Side-chain edits in a nanobody against Bacillus subtilis frataxin

The target was the intracellular iron chaperone frataxin from Bacillus subtilis: MDVFSEYLAGIADPFHRERTEEVLTWIKNKYPNLHTEIKWNQPMFTDHGTFIIGFSVSKKHLAVAPEKVTIAHVEDDIVKAGYDYTEQLIRIPWNGPVDYTLLEKMIEFNILDKADCSTFWRK

The starting binder was this nanobody: QVQLVESGGGLVQPGGSLRLSCAASGFDFDGAWMNWVRQPPGKGLEWVSGISFFGVRKTYADSVEGRFTIIRDNDKKMVYLQMTSLKTEDTAVYYCARETYTGYLGGRRVLVVEGQGTQVTVSS

The site on the target had three parts: a helical face from Lys68 to Val79, a partly acidic loop from Asp84 to Leu89, and a largely hydrophobic patch around Trp40, Gln42, Phe51, Ala65 and Trp121. Numbering ran sequentially along each chain, without an antibody scheme. All the structures and binding effects came from computation, and none was measured.

1. The first step changed binder Ser52 to Tyr. The serine had hydrogen-bonded to target Glu75. Predicted affinity fell far below that of the start, which remained the running best. No reliable pose emerged, perhaps because a bulky ring could not fit where the small serine had sat.

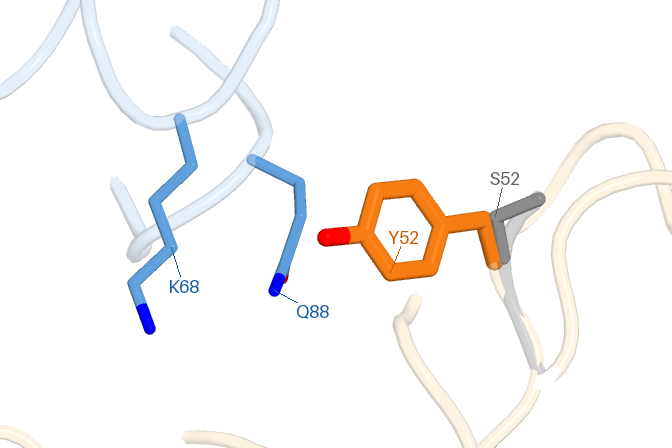
Ser52 to Tyr, with the old binder laid onto the new pose, the old side chain gray, the new one orange, and target Lys68 and Gln88 blue. Each close-up shows one of several predicted models, with close polar atoms joined by dashes; the text follows the consensus of the predictions, so the two can differ.

2. Binder Phe53, which lay against target Ile71, Ala72 and Glu87, went to Gly. The prediction flagged this variant as probably looser than the running best. Glycine kept no steady contact, and although binder Tyr101 gained a hydrogen bond to the backbone of target Glu87, binder Trp33 lost its bond to that residue. Removing the ring likely left a gap between helix and loop.

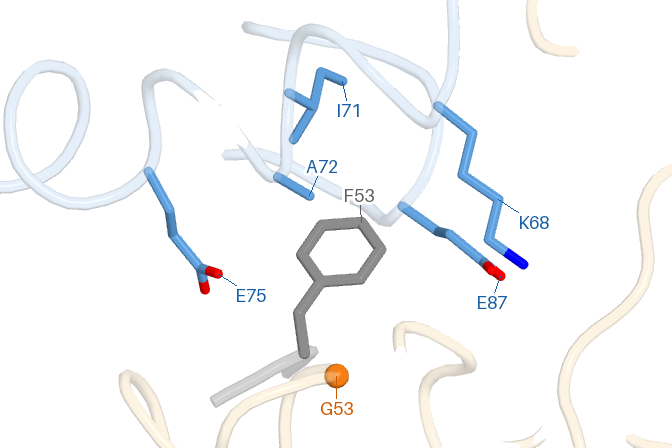
Phe53 to Gly, with target Ile71, Ala72 and Glu87.

3. Next came binder Leu105 to Ser. The leucine had nestled among target Gln42, Phe51, Ala65 and Trp121. Per the model, the edit probably impaired recognition severely. The binder could not be placed with confidence, suggesting that this version of it depended on the leucine's hydrophobic packing.

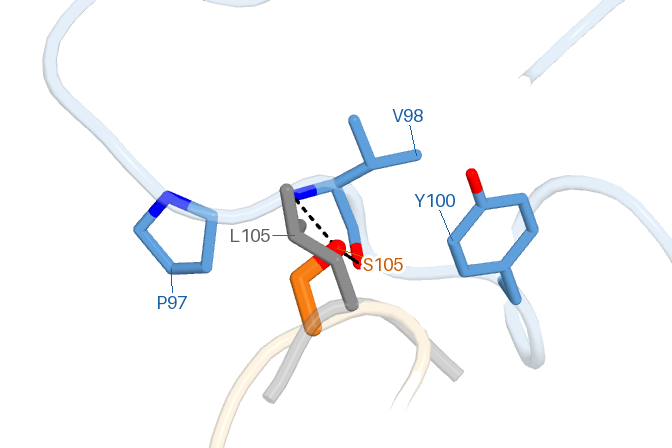
Leu105 to Ser, with the old binder overlaid on the new pose, and target Pro97, Val98 and Tyr100.

4. Binder Arg57 formed a salt bridge with target Asp84, and both leaned on target Tyr85 and hydrogen-bonded to its backbone. When Arg57 to Phe was tried, modelled binding dropped steeply. No dependable pose remained, plausibly because phenylalanine offered neither the charge nor the hydrogen-bond donors that had suited this loop.

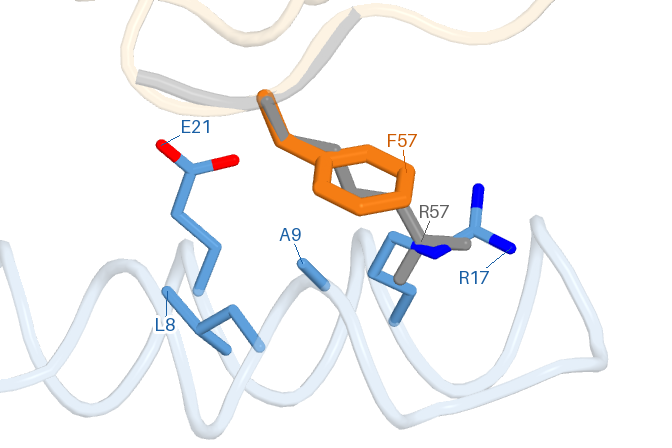
Arg57 to Phe, with the old binder overlaid on the new pose, and target Leu8, Ala9, Arg17 and Glu21.

5. Binder Trp33 went to Tyr. The tryptophan had covered target Tyr85, Thr86 and Glu87, with a backbone hydrogen bond to the last. With this edit included, the binder was expected to underperform the running best badly. Its placement was uncertain, but tyrosine's polar hydroxyl may have been hard to accommodate against the loop.

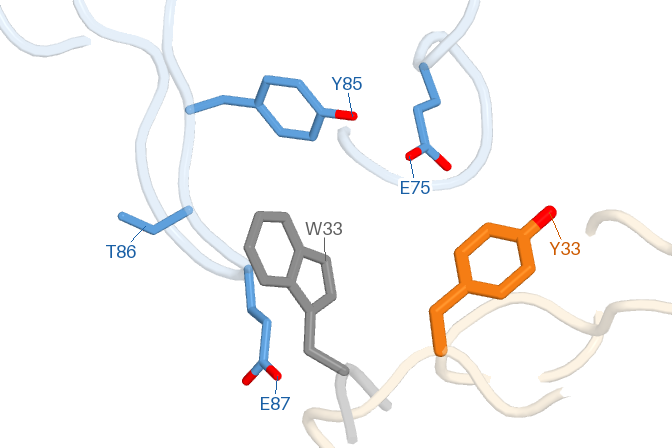
Trp33 to Tyr, with target Glu75, Tyr85, Thr86 and Glu87.

6. Binder Gly31, which only grazed target Lys68 and Glu87, went to Ile. The predicted consequence was greatly strengthened binding, and this variant became the running best. Isoleucine settled against target Lys68 and Val69, probably adding nonpolar contact at the start of the helix, where glycine had no side chain to offer.

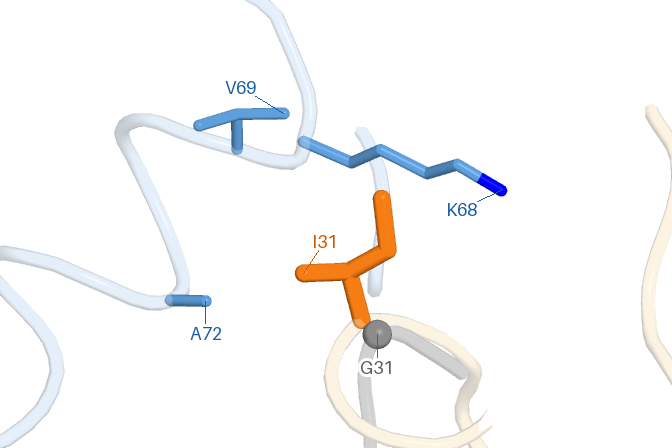
Gly31 to Ile, with target Lys68, Val69 and Ala72.

7. With Ile31 carried forward, binder Leu105 went to Ile. The leucine had touched target Gln42, Phe51, Ala65 and Trp121. Predicted affinity went down, and the edit was dropped. Isoleucine kept the first three partners, reached target Gly54 and made a backbone hydrogen bond to Gln42, but lost Trp121. Branching closer to the backbone apparently fitted this patch less well.

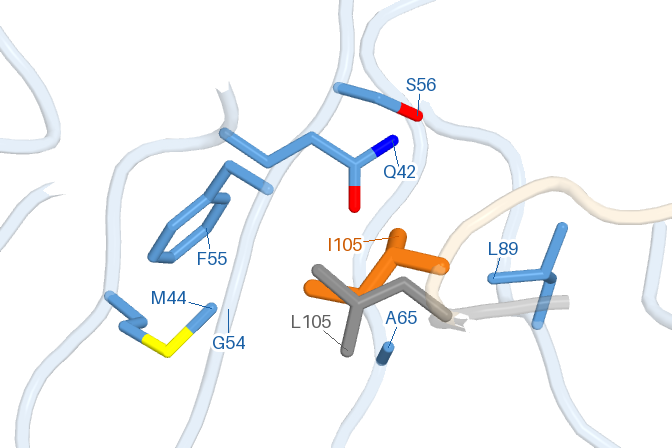
Leu105 to Ile, with target Gln42, Met44, Gly54 and Ala65.

8. This step changed binder Trp33 to Arg, replacing the ring that rested on target Tyr85, Thr86 and Glu87. The variant was flagged in prediction as probably far looser than the running best. It had no trustworthy pose. Despite the acidic Glu87 nearby, a flexible, charged chain seemed a poor substitute for a broad, mostly nonpolar surface.

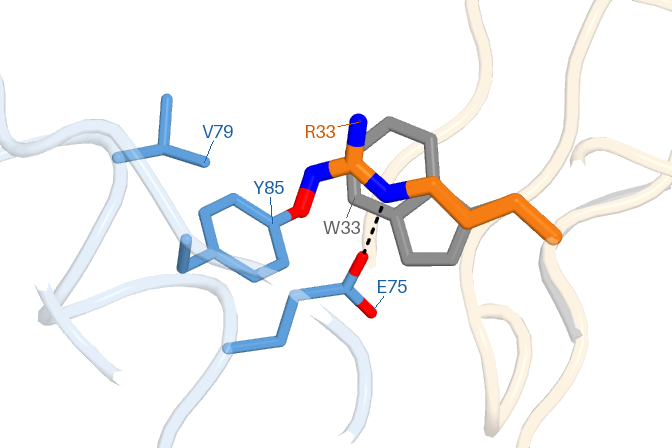
Trp33 to Arg, with the old binder overlaid on the new pose, and target Glu75, Val79 and Tyr85.

9. Binder Phe53, now touching target Ile71, Ala72, Glu75 and Glu87, went to Leu. According to the model, recognition probably suffered greatly. The complex was too uncertain to read contacts from, but hydrophobicity alone appeared insufficient without the ring's flat shape and reach.

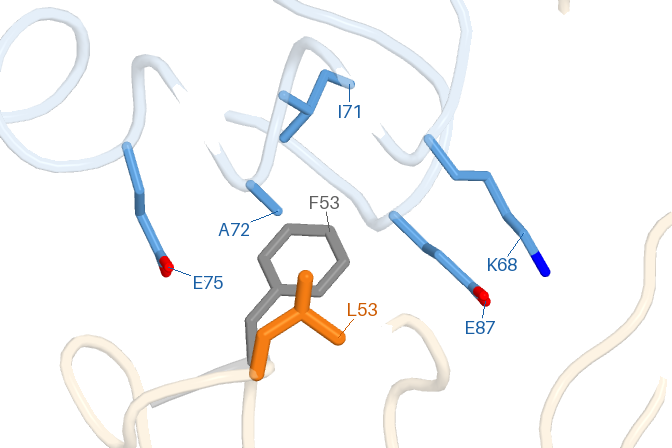
Phe53 to Leu, with target Ile71, Ala72, Glu75 and Glu87.

10. Binder Phe54 rested on target Ala72. When Phe54 to Lys was tried, modelled binding rose slightly, and the edit joined Ile31 in the running best. Lysine made a backbone hydrogen bond to target Glu75, while binder Tyr104 picked up contact with target Trp121. A positive charge probably suited this acidic stretch of the helix.

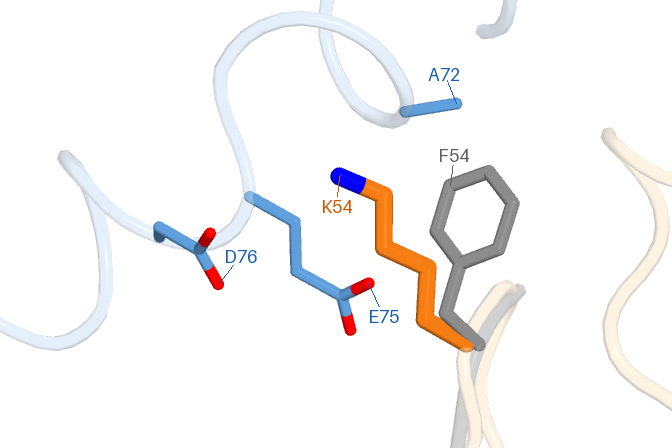
Phe54 to Lys, with target Ala72, Glu75 and Asp76.

11. Binder Trp33, still lying across target Tyr85, Thr86 and Glu87, went to Ile. So long as it carried this edit, the binder was predicted to trail the running best. Isoleucine held Thr86, Glu87 and the backbone hydrogen bond, but no longer reached Tyr85. Binder Ser52 and Phe53 gained contact with that tyrosine, apparently without making up for the missing aromatic surface.

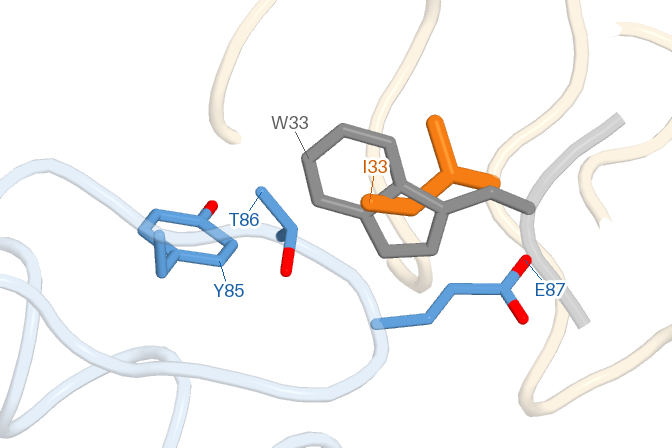
Trp33 to Ile, with target Tyr85, Thr86 and Glu87.

12. Binder Phe53 to Lys replaced the ring lodged among target Ile71, Ala72, Glu75 and Glu87. The computed result was much weaker binding. No convincing pose was found, so any attraction to the two glutamates presumably failed to repay the lost packing.

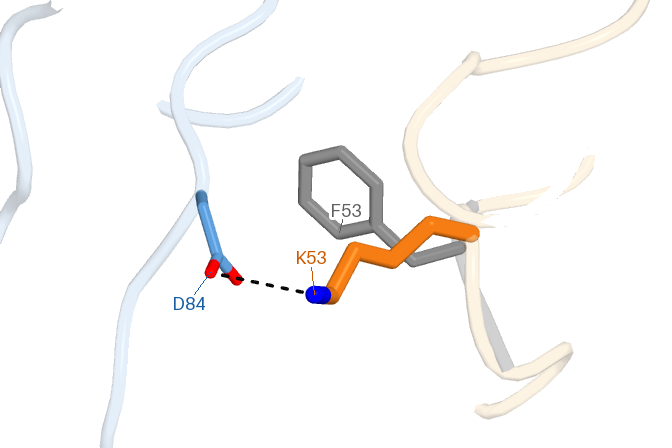
Phe53 to Lys, with the old binder overlaid on the new pose, and target Asp84.

13. Binder Leu105 to Ser returned, now alongside Ile31 and Lys54. The leucine had contacted target Gln42, Phe51, Ala65 and Trp121, with a backbone hydrogen bond to Gln42. Predicted affinity stayed about the same, and the running best kept its leucine. Serine hydrogen-bonded to target Ser56, and binder Tyr104 gained contact with target Gln42 and Met44. These contacts, with added support at the helix, may have cushioned an edit that had been costly in step 3.

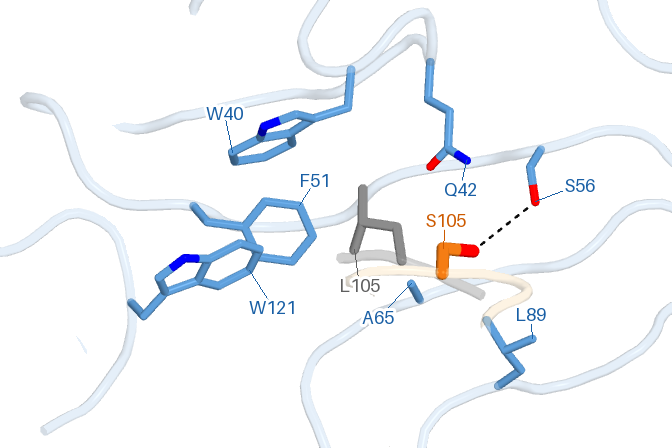
Leu105 to Ser, with target Gln42, Phe51, Ser56, Ala65 and Trp121.

14. Binder Val56, which touched target Glu75, went to Leu. The prediction marked this variant as probably tighter than the running best, which it replaced. Leucine kept Glu75 and extended to target Asp76 and Val79, while binder Ser52 came against target Tyr85. The longer side chain likely covered helix surface that valine reached less readily.

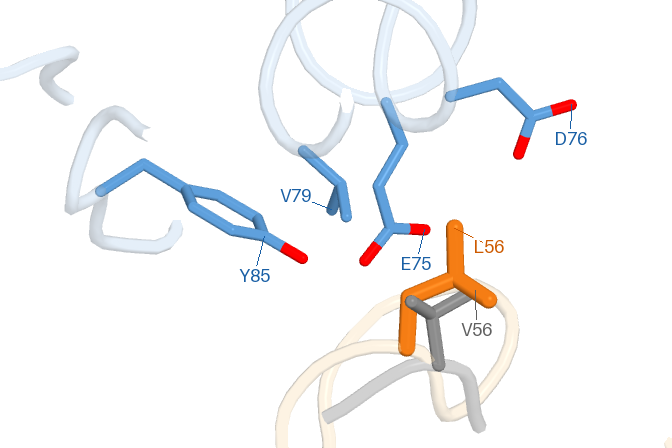
Val56 to Leu, with target Glu75, Asp76, Val79 and Tyr85.

15. With Leu56 in place, binder Phe53 to Lys was repeated. The ring had still met target Ile71, Ala72, Glu75 and Glu87. Per the model, the edit probably damaged recognition heavily. The pose was again unresolved, suggesting that extra packing farther along the helix could not stand in for this ring.

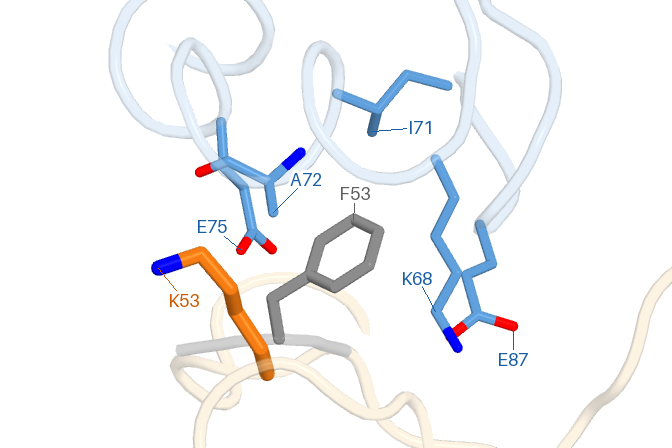
Phe53 to Lys, with target Ile71, Ala72, Glu75 and Glu87.

16. Binder Trp33 spanned target Tyr85, Thr86 and Glu87 as before. When Trp33 to Phe was tried, modelled binding held steady, and the running best retained tryptophan. Phenylalanine preserved those contacts and the backbone hydrogen bond. Binder Gly103, Tyr104 and Gly106 gained backbone hydrogen bonds to target Gln88, while Tyr104 lost target Trp40. A smaller ring thus seemed sufficient, pointing to the hydroxyl as tyrosine's likely problem.

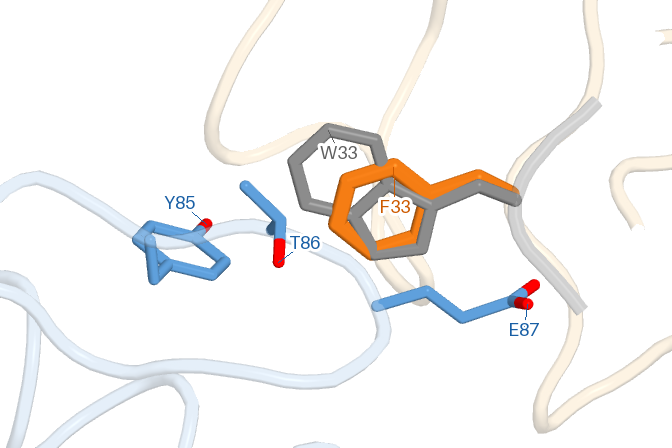
Trp33 to Phe, with target Tyr85, Thr86 and Glu87.

The best design overall combined Gly31 to Ile, Phe54 to Lys and Val56 to Leu. It had a confidently modelled interface and was predicted to bind far better than the start. Its sequence was: QVQLVESGGGLVQPGGSLRLSCAASGFDFDIAWMNWVRQPPGKGLEWVSGISFKGLRKTYADSVEGRFTIIRDNDKKMVYLQMTSLKTEDTAVYYCARETYTGYLGGRRVLVVEGQGTQVTVSS

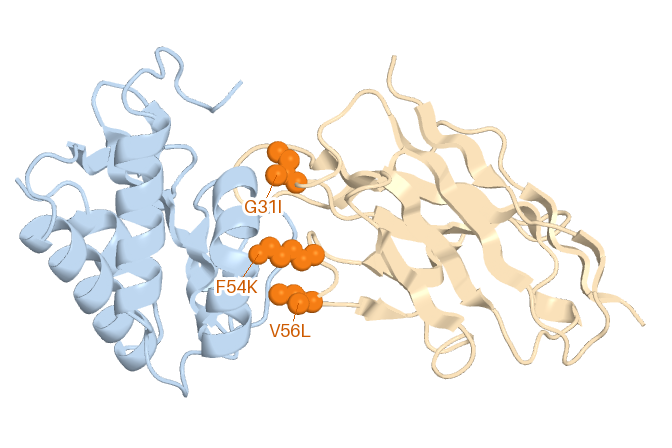
The whole final complex, with the target pale blue, the binder pale orange, and side chains that differ from the start as orange spheres.

Along the target's helix, the predictions favored phenylalanine at binder position 53, flanked by aliphatic side chains at 31 and 56. In the final complex, binder Ile31 met target Lys68 and Ala72, and binder Leu56 reached target Val79. Lysine at binder position 54 was a milder preference, and in that complex it formed a salt bridge with target Asp76.

At the target's loop, the predictions favored tryptophan or phenylalanine at binder position 33, arginine at 57 opposite target Asp84, and a small serine at 52, hydrogen-bonded to target Glu75 and Tyr85. Leucine at binder position 105 suited the hydrophobic patch, although serine matched it once Ile31 and Lys54 were present.

On the binder, the predictions argued against glycine, leucine or lysine at 53, tyrosine, arginine or isoleucine at 33, tyrosine at 52, phenylalanine at 57, and isoleucine at 105. Overall, they favored keeping the central rings and extending the packing around them, with positive charge placed near the target's acidic residues only where it displaced neither ring.